# Mutating a minibinder against a platypus lectin-like protein

The target is C-type lectin domain family 2 member L-like isoform X1, from Ornithorhynchus anatinus.

Target sequence: MQQPSESRGEKGWGKGIAGLRARCPTCPSEPCPSDAWQYHHRKCYFLSEDQGEWTEGQQSCSSQGASLAVIEDERELATLRKLMFKKECWIGLRKNERYFFWVNGTKLDSKRFQVSDHADCAYITPSTVSTSSCEMRRNWICSCRPFHSSKPIL

Starting minibinder, 66 residues: MTAEELMRENERLIARIRDPEDREAYRAGLQMLRKALARAGSRGARRRVRRRLRFAREILLEELAQ

A model of the two together, with the target as the first chain:
């Protein structure tokens, strides 16, 4: 019985390209991770159908090369509220010690974006941005940058 | 509006976008919605895709108004 499982791949991209998740200049034209995602304003968004804890939402987004949504301004917030359709959704903002940080590492600028300081994890509703225990179960919104029209090499 | 009517309206609105890179990106996004509609096997799934099409139409109208 023979089981030739030996892999002799050519040199892949270097380690600095982050391996399997790096973008590829010649990849296919789909701008977002799958047909469950919504493209607009040069970002991709996904509204979960399931509910989960904040960290489960972040892990789910990460498995598709994204994160819980990082919201950059009030226009984006208003747009996401339309996408949410009455749901309450986790976003990628969480308190670390005394301050709120977006999941991309950016500290929340409280002059531009107001959030209650009652609890550690942020979610959006049709009318507010609020906080609650990170173990509450809610829908979530993922976001990422769109892919180029080329497919990653791998 | 039905999902099919929304699909056609989205196609018409996208054709009006002048920047070719933006237009192509929106067309790719609409094709993703078309695939989702074709895969939708229940009333609930179709309703969710119709809602996404309405949302897409709203953002295209905003884009064209600028």
């Amino acid at each position: 019985m023979q089981q030739p499982s030996e892999s002799r791949g050519e040199k892949g991209w270097g380690k600095g390209i982050a391996g399997l998740r790096a973008r590829c200049p010649t990849c296919p034209s789909e701008p977002c991770p799958s047909d469950a995602w919504q493209y607009h304003h040069r970002k991709c968004y996904f509204l979960s159908e399931d509910q989960g804890e904040w960290t489960e939402g972040q892990q789910s987004c990460s498995s598709q090369g994204a994160s819980l949504a990082v919201i950059e301004d009030e226009r984006e917030l208003a747009t996401l509220r339309k996408l949410m359709f009455k749901k309450e959704c986790w976003i990628g903002l969480r308190k670390n010690e005394r301050y709120f940080f977006w999941v991309n590492g950016t500290k929340l600028d409280s002059k531009r974006f107001q959030v209650s300081d009652h609890a550690d994890c942020a979610y959006i509703t049709p009318s507010t941005v609020s906080t609650s225990s990170c173990e509450m179960r809610r829908n979530w919104i993922c976001s990422c940058r769109p892919f180029h029209s080329s497919k990653p090499i791998l | 509006m039905t999902a099919e009517e929304l699909m056609r309206e989205n196609e018409r609105l996208i054709a009006r976008i002048r920047d070719p890179e933006d237009r192509e990106a929106y067309r790719a996004g609409l094709q993703m919605l078309r695939k989702a509609l074709a895969r939708a096997g229940s009333r609930g799934a179709r309703r969710r895709v119709r809602r996404r099409l309405r949302f897409a139409r709203e953002i295209l109208l905003e884009e064209l108004a600028q």

The site centres on a target strand, Tyr39 and its neighbours. The binder's second helix meets this strand and the loops carrying target Glu30, Asp35 and Arg42. Its third helix reaches from the strand to a target helix bearing Thr79, Lys82 and Leu83.

Nothing here comes from an assay; all structures and effects on binding are computed. Each step mutates the parent, the best design so far, and is judged against it.

## Step 1: Arg52Lys

If Arg52Lys goes into the binder, is the complex more or less stable?

Prediction: Less stable. From the third helix, arginine hydrogen-bonds to target Gln38 and the backbone of Asp35 and Trp37. The lysine variant cannot be placed reliably, suggesting that positive charge alone cannot replace arginine's branched array of donors.

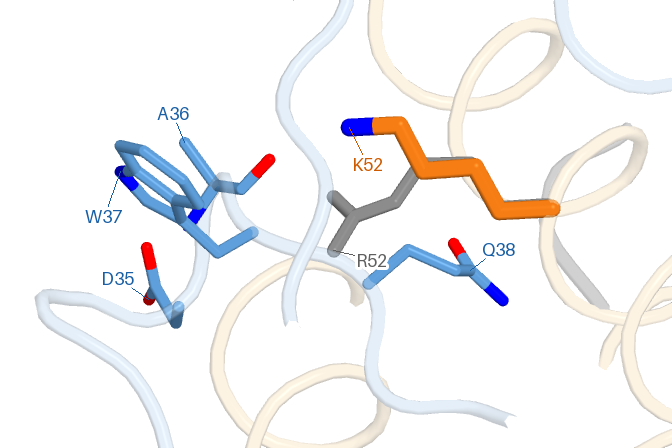
Arg52Lys laid onto the parent's pose, with the old side chain gray, the new one orange, and target Asp35, Ala36, Trp37 and Gln38 blue. In every panel, a dashed line is a polar contact in that particular model; some don't hold up in repeat predictions, and the text doesn't count them.

## Step 2: Asp22Asn

Our budget covers only variants that improve binding. Does Asp22Asn qualify?

Prediction: It doesn't; modelled binding goes down. This second-helix aspartate forms a salt bridge with target Arg42, which asparagine only grazes. Binder Tyr26 also leaves target Tyr39. With size nearly unchanged, the lost charge is the likely cause.

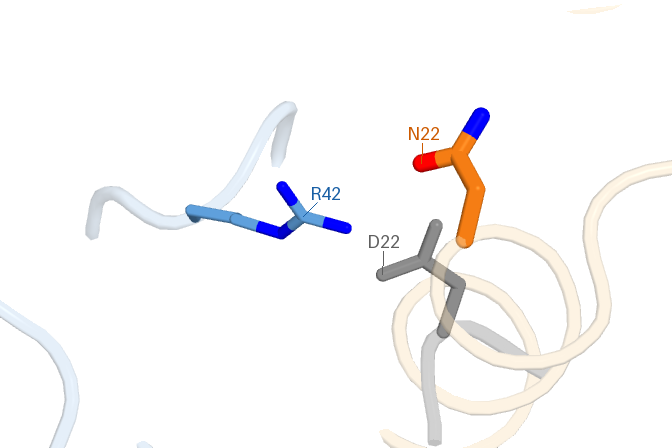
Asp22Asn with target Arg42.

## Step 3: Phe55Leu

Would Phe55Leu disrupt binding to the target?

Prediction: No, it enhances computed binding, and this variant becomes the parent. On the third helix, phenylalanine rests against target Gln38, Thr79, Lys82 and Leu83, while leucine keeps only Lys82 and Leu83. A smaller hydrophobic group may let the helix settle more comfortably.

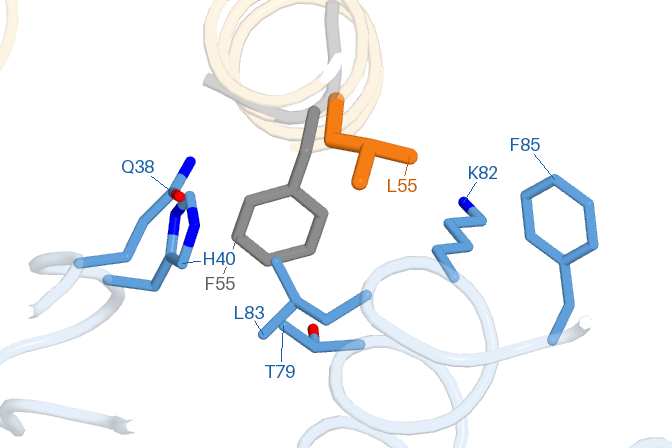
Phe55Leu with target Gln38, Thr79, Lys82 and Leu83.

## Step 4: Ala28Asn

Does Ala28Asn improve binding, or is it a liability?

Prediction: It is a serious liability. Both residues meet target Pro31 from the second helix, but binder Tyr26 loses its hydrogen bond to the target's His41 backbone. A larger, polar group against proline's nonpolar ring may displace the helix.

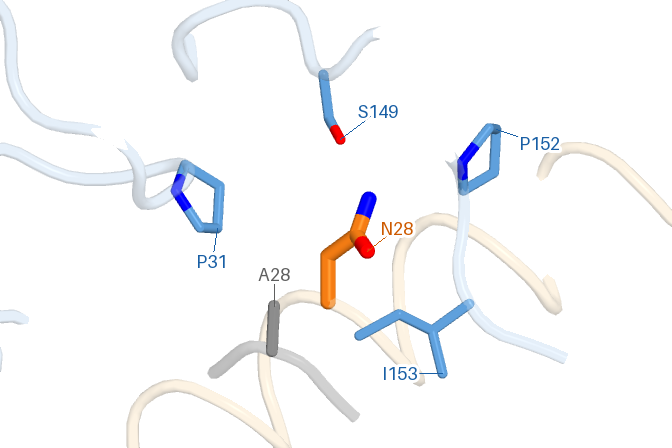
Ala28Asn with target Pro31, Ser149, Pro152 and Ile153.

## Step 5: Asp22Trp

With Asp22Trp, does the complex gain or lose stability?

Prediction: It loses a great deal. Tryptophan cannot reproduce the salt bridge to target Arg42, and no dependable binding arrangement emerges. Added bulk probably compounds the loss of charge.

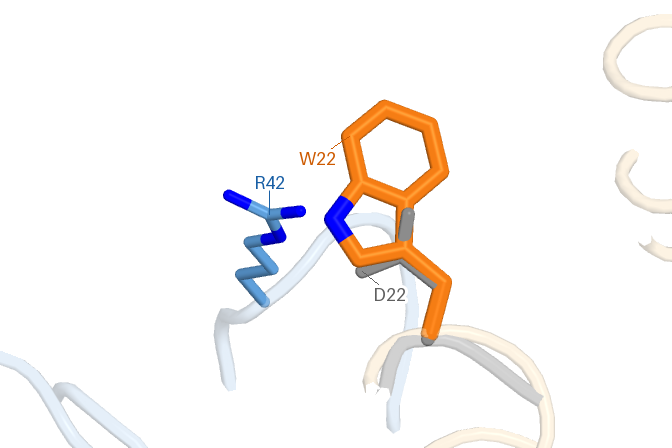
Asp22Trp laid onto the parent's pose, beside target Arg42.

## Step 6: Lys35Gln

If we can afford only improvements, does Lys35Gln make the cut?

Prediction: No; expected binding falls. The second-helix lysine pairs with target Glu30, whereas neutral glutamine merely brushes target Asp35. A new hydrogen bond from binder Asp22 to target Tyr39 apparently cannot repay the lost salt bridge.

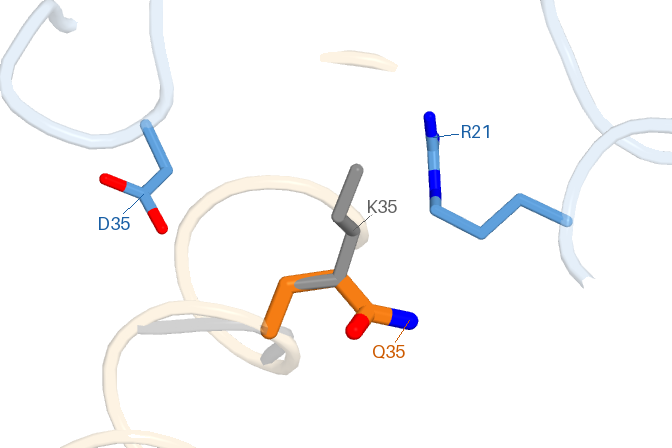
Lys35Gln near target Arg21 and Asp35, with the parent laid onto the new pose.

## Step 7: Arg52His

Does Arg52His disturb binding?

Prediction: Yes, modelled binding is badly disrupted. Histidine keeps a hydrogen bond and packing with target Gln38, but seems too short to reach the backbone of target Asp35 and Trp37. Binder Tyr26 also loses its bond to target His41.

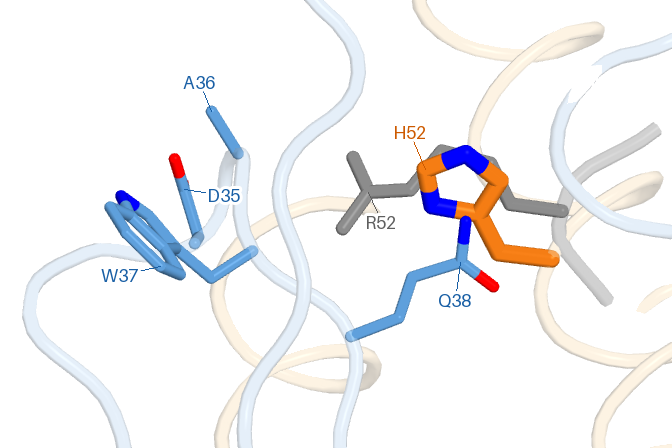
Arg52His with target Asp35, Ala36, Trp37 and Gln38.

## Step 8: Glu63Ser

Is Glu63Ser an asset or a liability?

Prediction: A liability. Late in the third helix, glutamate hydrogen-bonds to target His41; serine, presumably lacking the reach, holds no lasting contact. Binder Asp19, Tyr26 and Ile59 also lose their respective links to target Arg42, His41 and Thr79, so the cost may be shared.

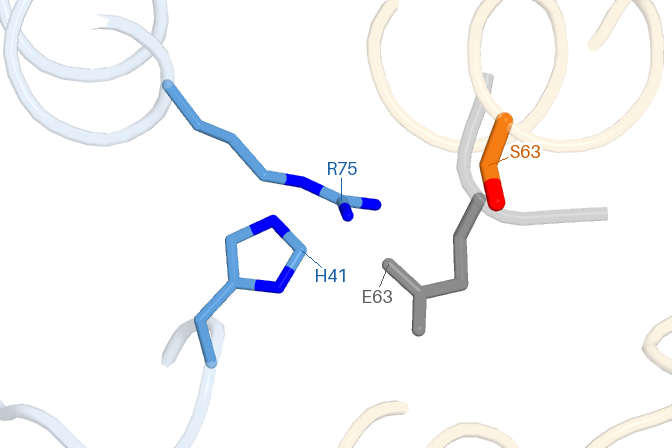
Glu63Ser with target His41 and Arg75.

## Step 9: Tyr26Val

Would Tyr26Val leave the complex more or less stable?

Prediction: About equally stable, so the parent stays. Like tyrosine, valine leans on target Tyr39 from the second helix. The bond to the target's His41 backbone disappears, as does binder Asp19's salt bridge to target Arg42, suggesting that neither is essential.

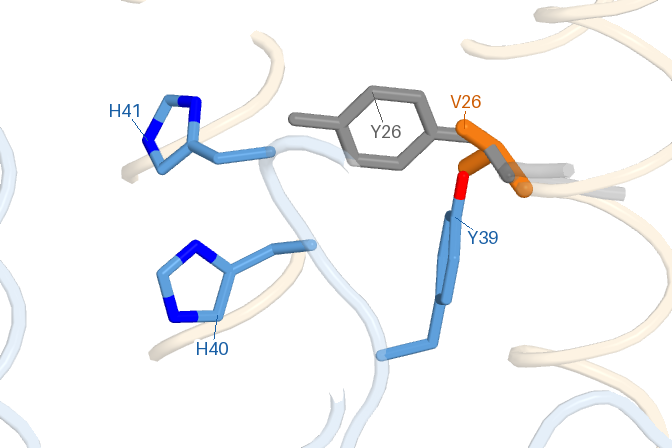
Tyr26Val with target Tyr39, His40 and His41.

## Step 10: Tyr26Trp

Does Tyr26Trp earn a place in a budget reserved for tighter binders?

Prediction: It doesn't; computed binding drops. Tryptophan touches target Tyr39 and His40 but gives up the His41 bond, while binder Asp22 gains contacts with target Tyr39 and Arg42. Valine loses that same bond harmlessly, so bulk may be responsible, though the contacts do not settle it.

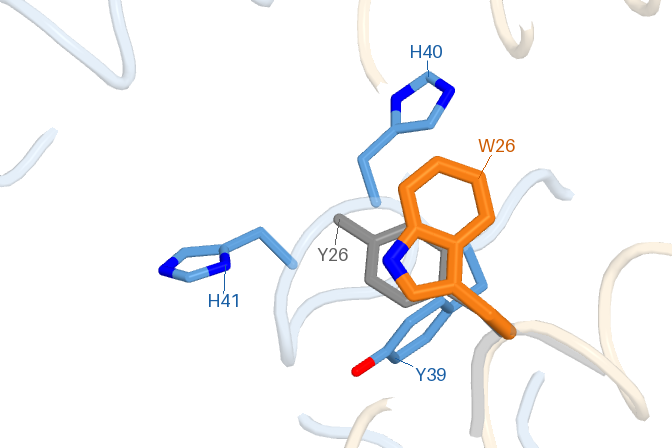
Tyr26Trp near target Tyr39, His40 and His41, with the parent laid onto the new pose.

## Step 11: Arg52Tyr

Would Arg52Tyr interfere with binding?

Prediction: Yes, severely, and the variant's placement is uncertain. A rigid ring with a lone hydroxyl probably cannot rebuild arginine's hydrogen bonds to target Asp35, Trp37 and Gln38.

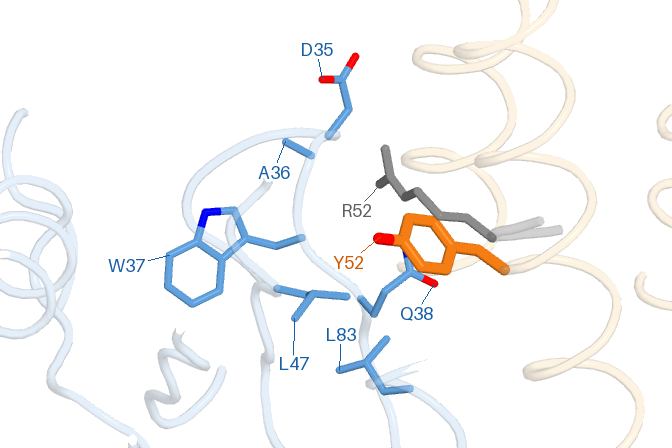
Arg52Tyr with target Asp35 through Gln38, Leu47 and Leu83.

## Step 12: Ile59Met

Does Ile59Met help binding or hinder it?

Prediction: It helps greatly, and Met59 joins Leu55 in the parent. On the third helix, isoleucine contacts target His40 and Thr79; methionine retains only His40, and binder Asp19 loses its bridge to target Arg42. These losses do not explain the gain, but a flexible, unbranched chain may fit better against the histidine.

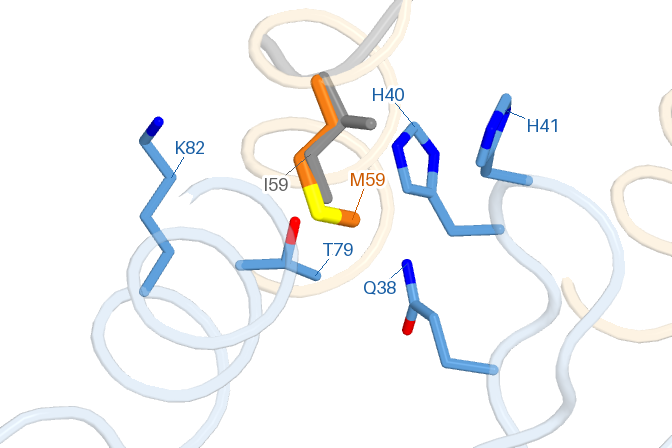
Ile59Met with target Gln38, His40, His41, Thr79 and Lys82.

## Step 13: Arg52Trp

If the binder takes Arg52Trp, is the complex more or less stable?

Prediction: Far less stable. The variant finds no convincing position on the target. Its bulky indole presumably cannot supply arginine's bonds to target Gln38 and the adjoining loop backbone.

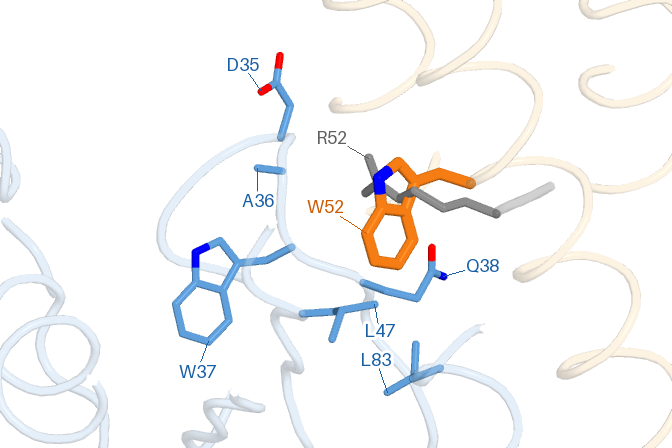
Arg52Trp with target Asp35 through Gln38, Leu47 and Leu83.

## Step 14: Ala36Ile

We are paying only for better binding. Does Ala36Ile qualify?

Prediction: No; expected binding falls sharply. Either side chain touches target Asp35, but isoleucine's bulk may shift the second helix. Binder Asp22 and Lys35 lose their salt bridges to target Arg42 and Glu30. New links from binder Asp19 to target Arg42 and binder Asp22 to target Tyr39 do not compensate.

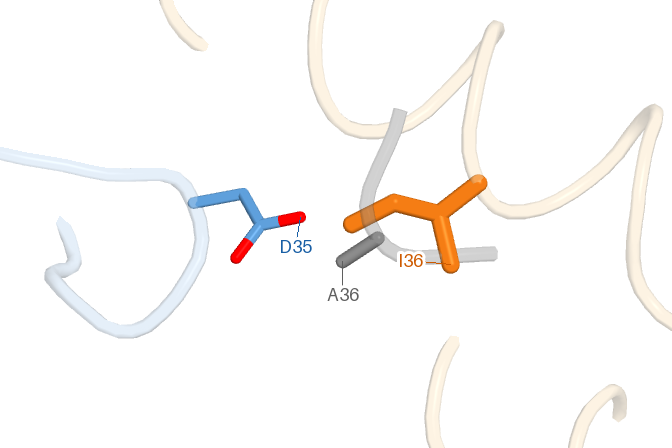
Ala36Ile with target Asp35.

## Step 15: Arg54Glu

Would Arg54Glu disrupt binding?

Prediction: No, modelled binding looks undisturbed, and the parent is kept. Neither residue steadily engages the target from this third-helix position, which probably explains why charge reversal is tolerated. Binder Met32 loses touch with target Glu30 at no evident cost.

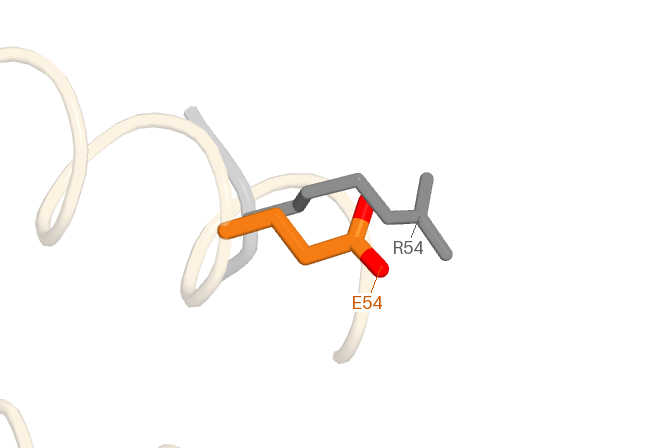
Arg54Glu, with no target residue close enough to draw.

## Step 16: Thr2Ser

Is Thr2Ser an improvement or a liability?

Prediction: Neither; it is neutral and is not carried forward. The position lies in the binder's opening loop, where neither threonine nor serine makes a persistent target contact.

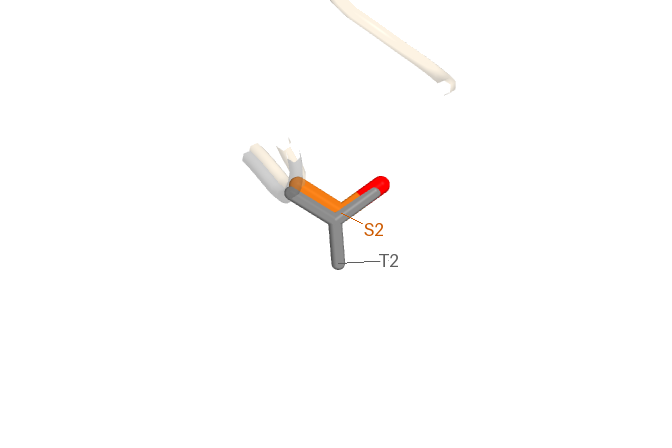
Thr2Ser, with no target residue within drawing range.

## Step 17: Met32Gly

Does Met32Gly make the complex more or less stable?

Prediction: Less stable. Methionine lies across target Glu30, Pro31, Cys32, Ser34 and Asp35, whereas glycine scarcely reaches Asp35. Lost packing is the likely cause, and glycine may also loosen the second helix.

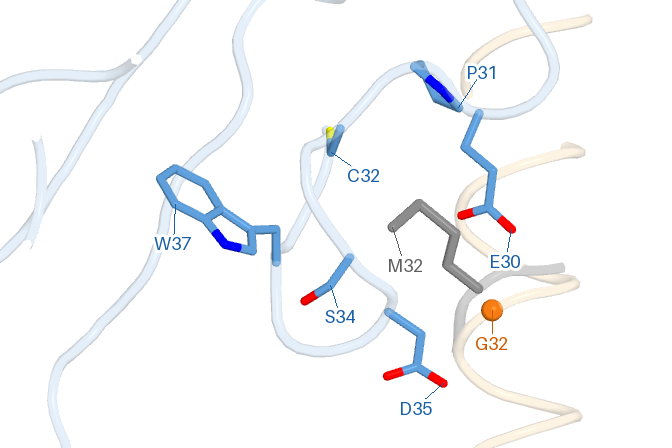
Met32Gly with target Glu30, Pro31, Cys32, Ser34 and Asp35.

## The resulting design

The best design is Phe55Leu+Ile59Met, predicted to bind far better than the start, with a confidently modelled interface.

Final sequence: MTAEELMRENERLIARIRDPEDREAYRAGLQMLRKALARAGSRGARRRVRRRLRLAREMLLEELAQ

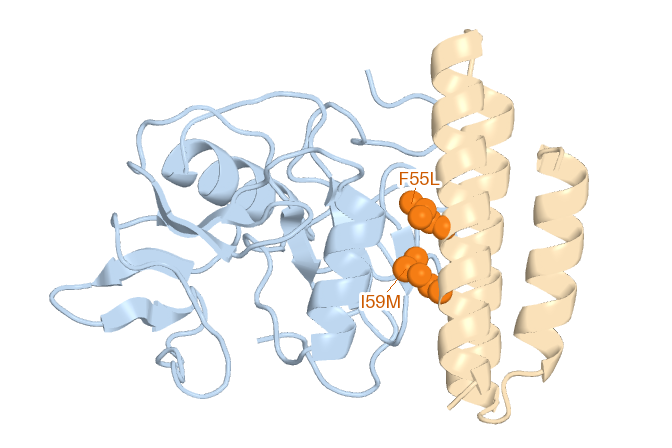
The final complex, with the target pale blue, the binder pale orange and the Phe55Leu+Ile59Met side chains as orange spheres.

## What this target wants

On the binder's third helix, the predictions favor Arg52 bonding to the target's loop backbone and Gln38; lysine does worse, and every ring tried does far worse. They also favor Leu55 against target Lys82, Met59 against target His40, and Glu63 reaching target His41. At binder positions 55 and 59, fit seems to matter more than breadth of contact.

On the second helix, they favor charge pairs, binder Asp22 with target Arg42 and binder Lys35 with target Glu30, along with a long Met32 flanked by small alanines at 28 and 36. Binder position 26 accepts tyrosine or valine but fares worse with tryptophan. Off the interface, binder positions 2 and 54 tolerate the mutations tried.

The predictions argue against replacing the binder's Arg52, neutralizing those charge pairs, stripping away its Met32 or Glu63 side chains, or enlarging the alanines that face the target loop.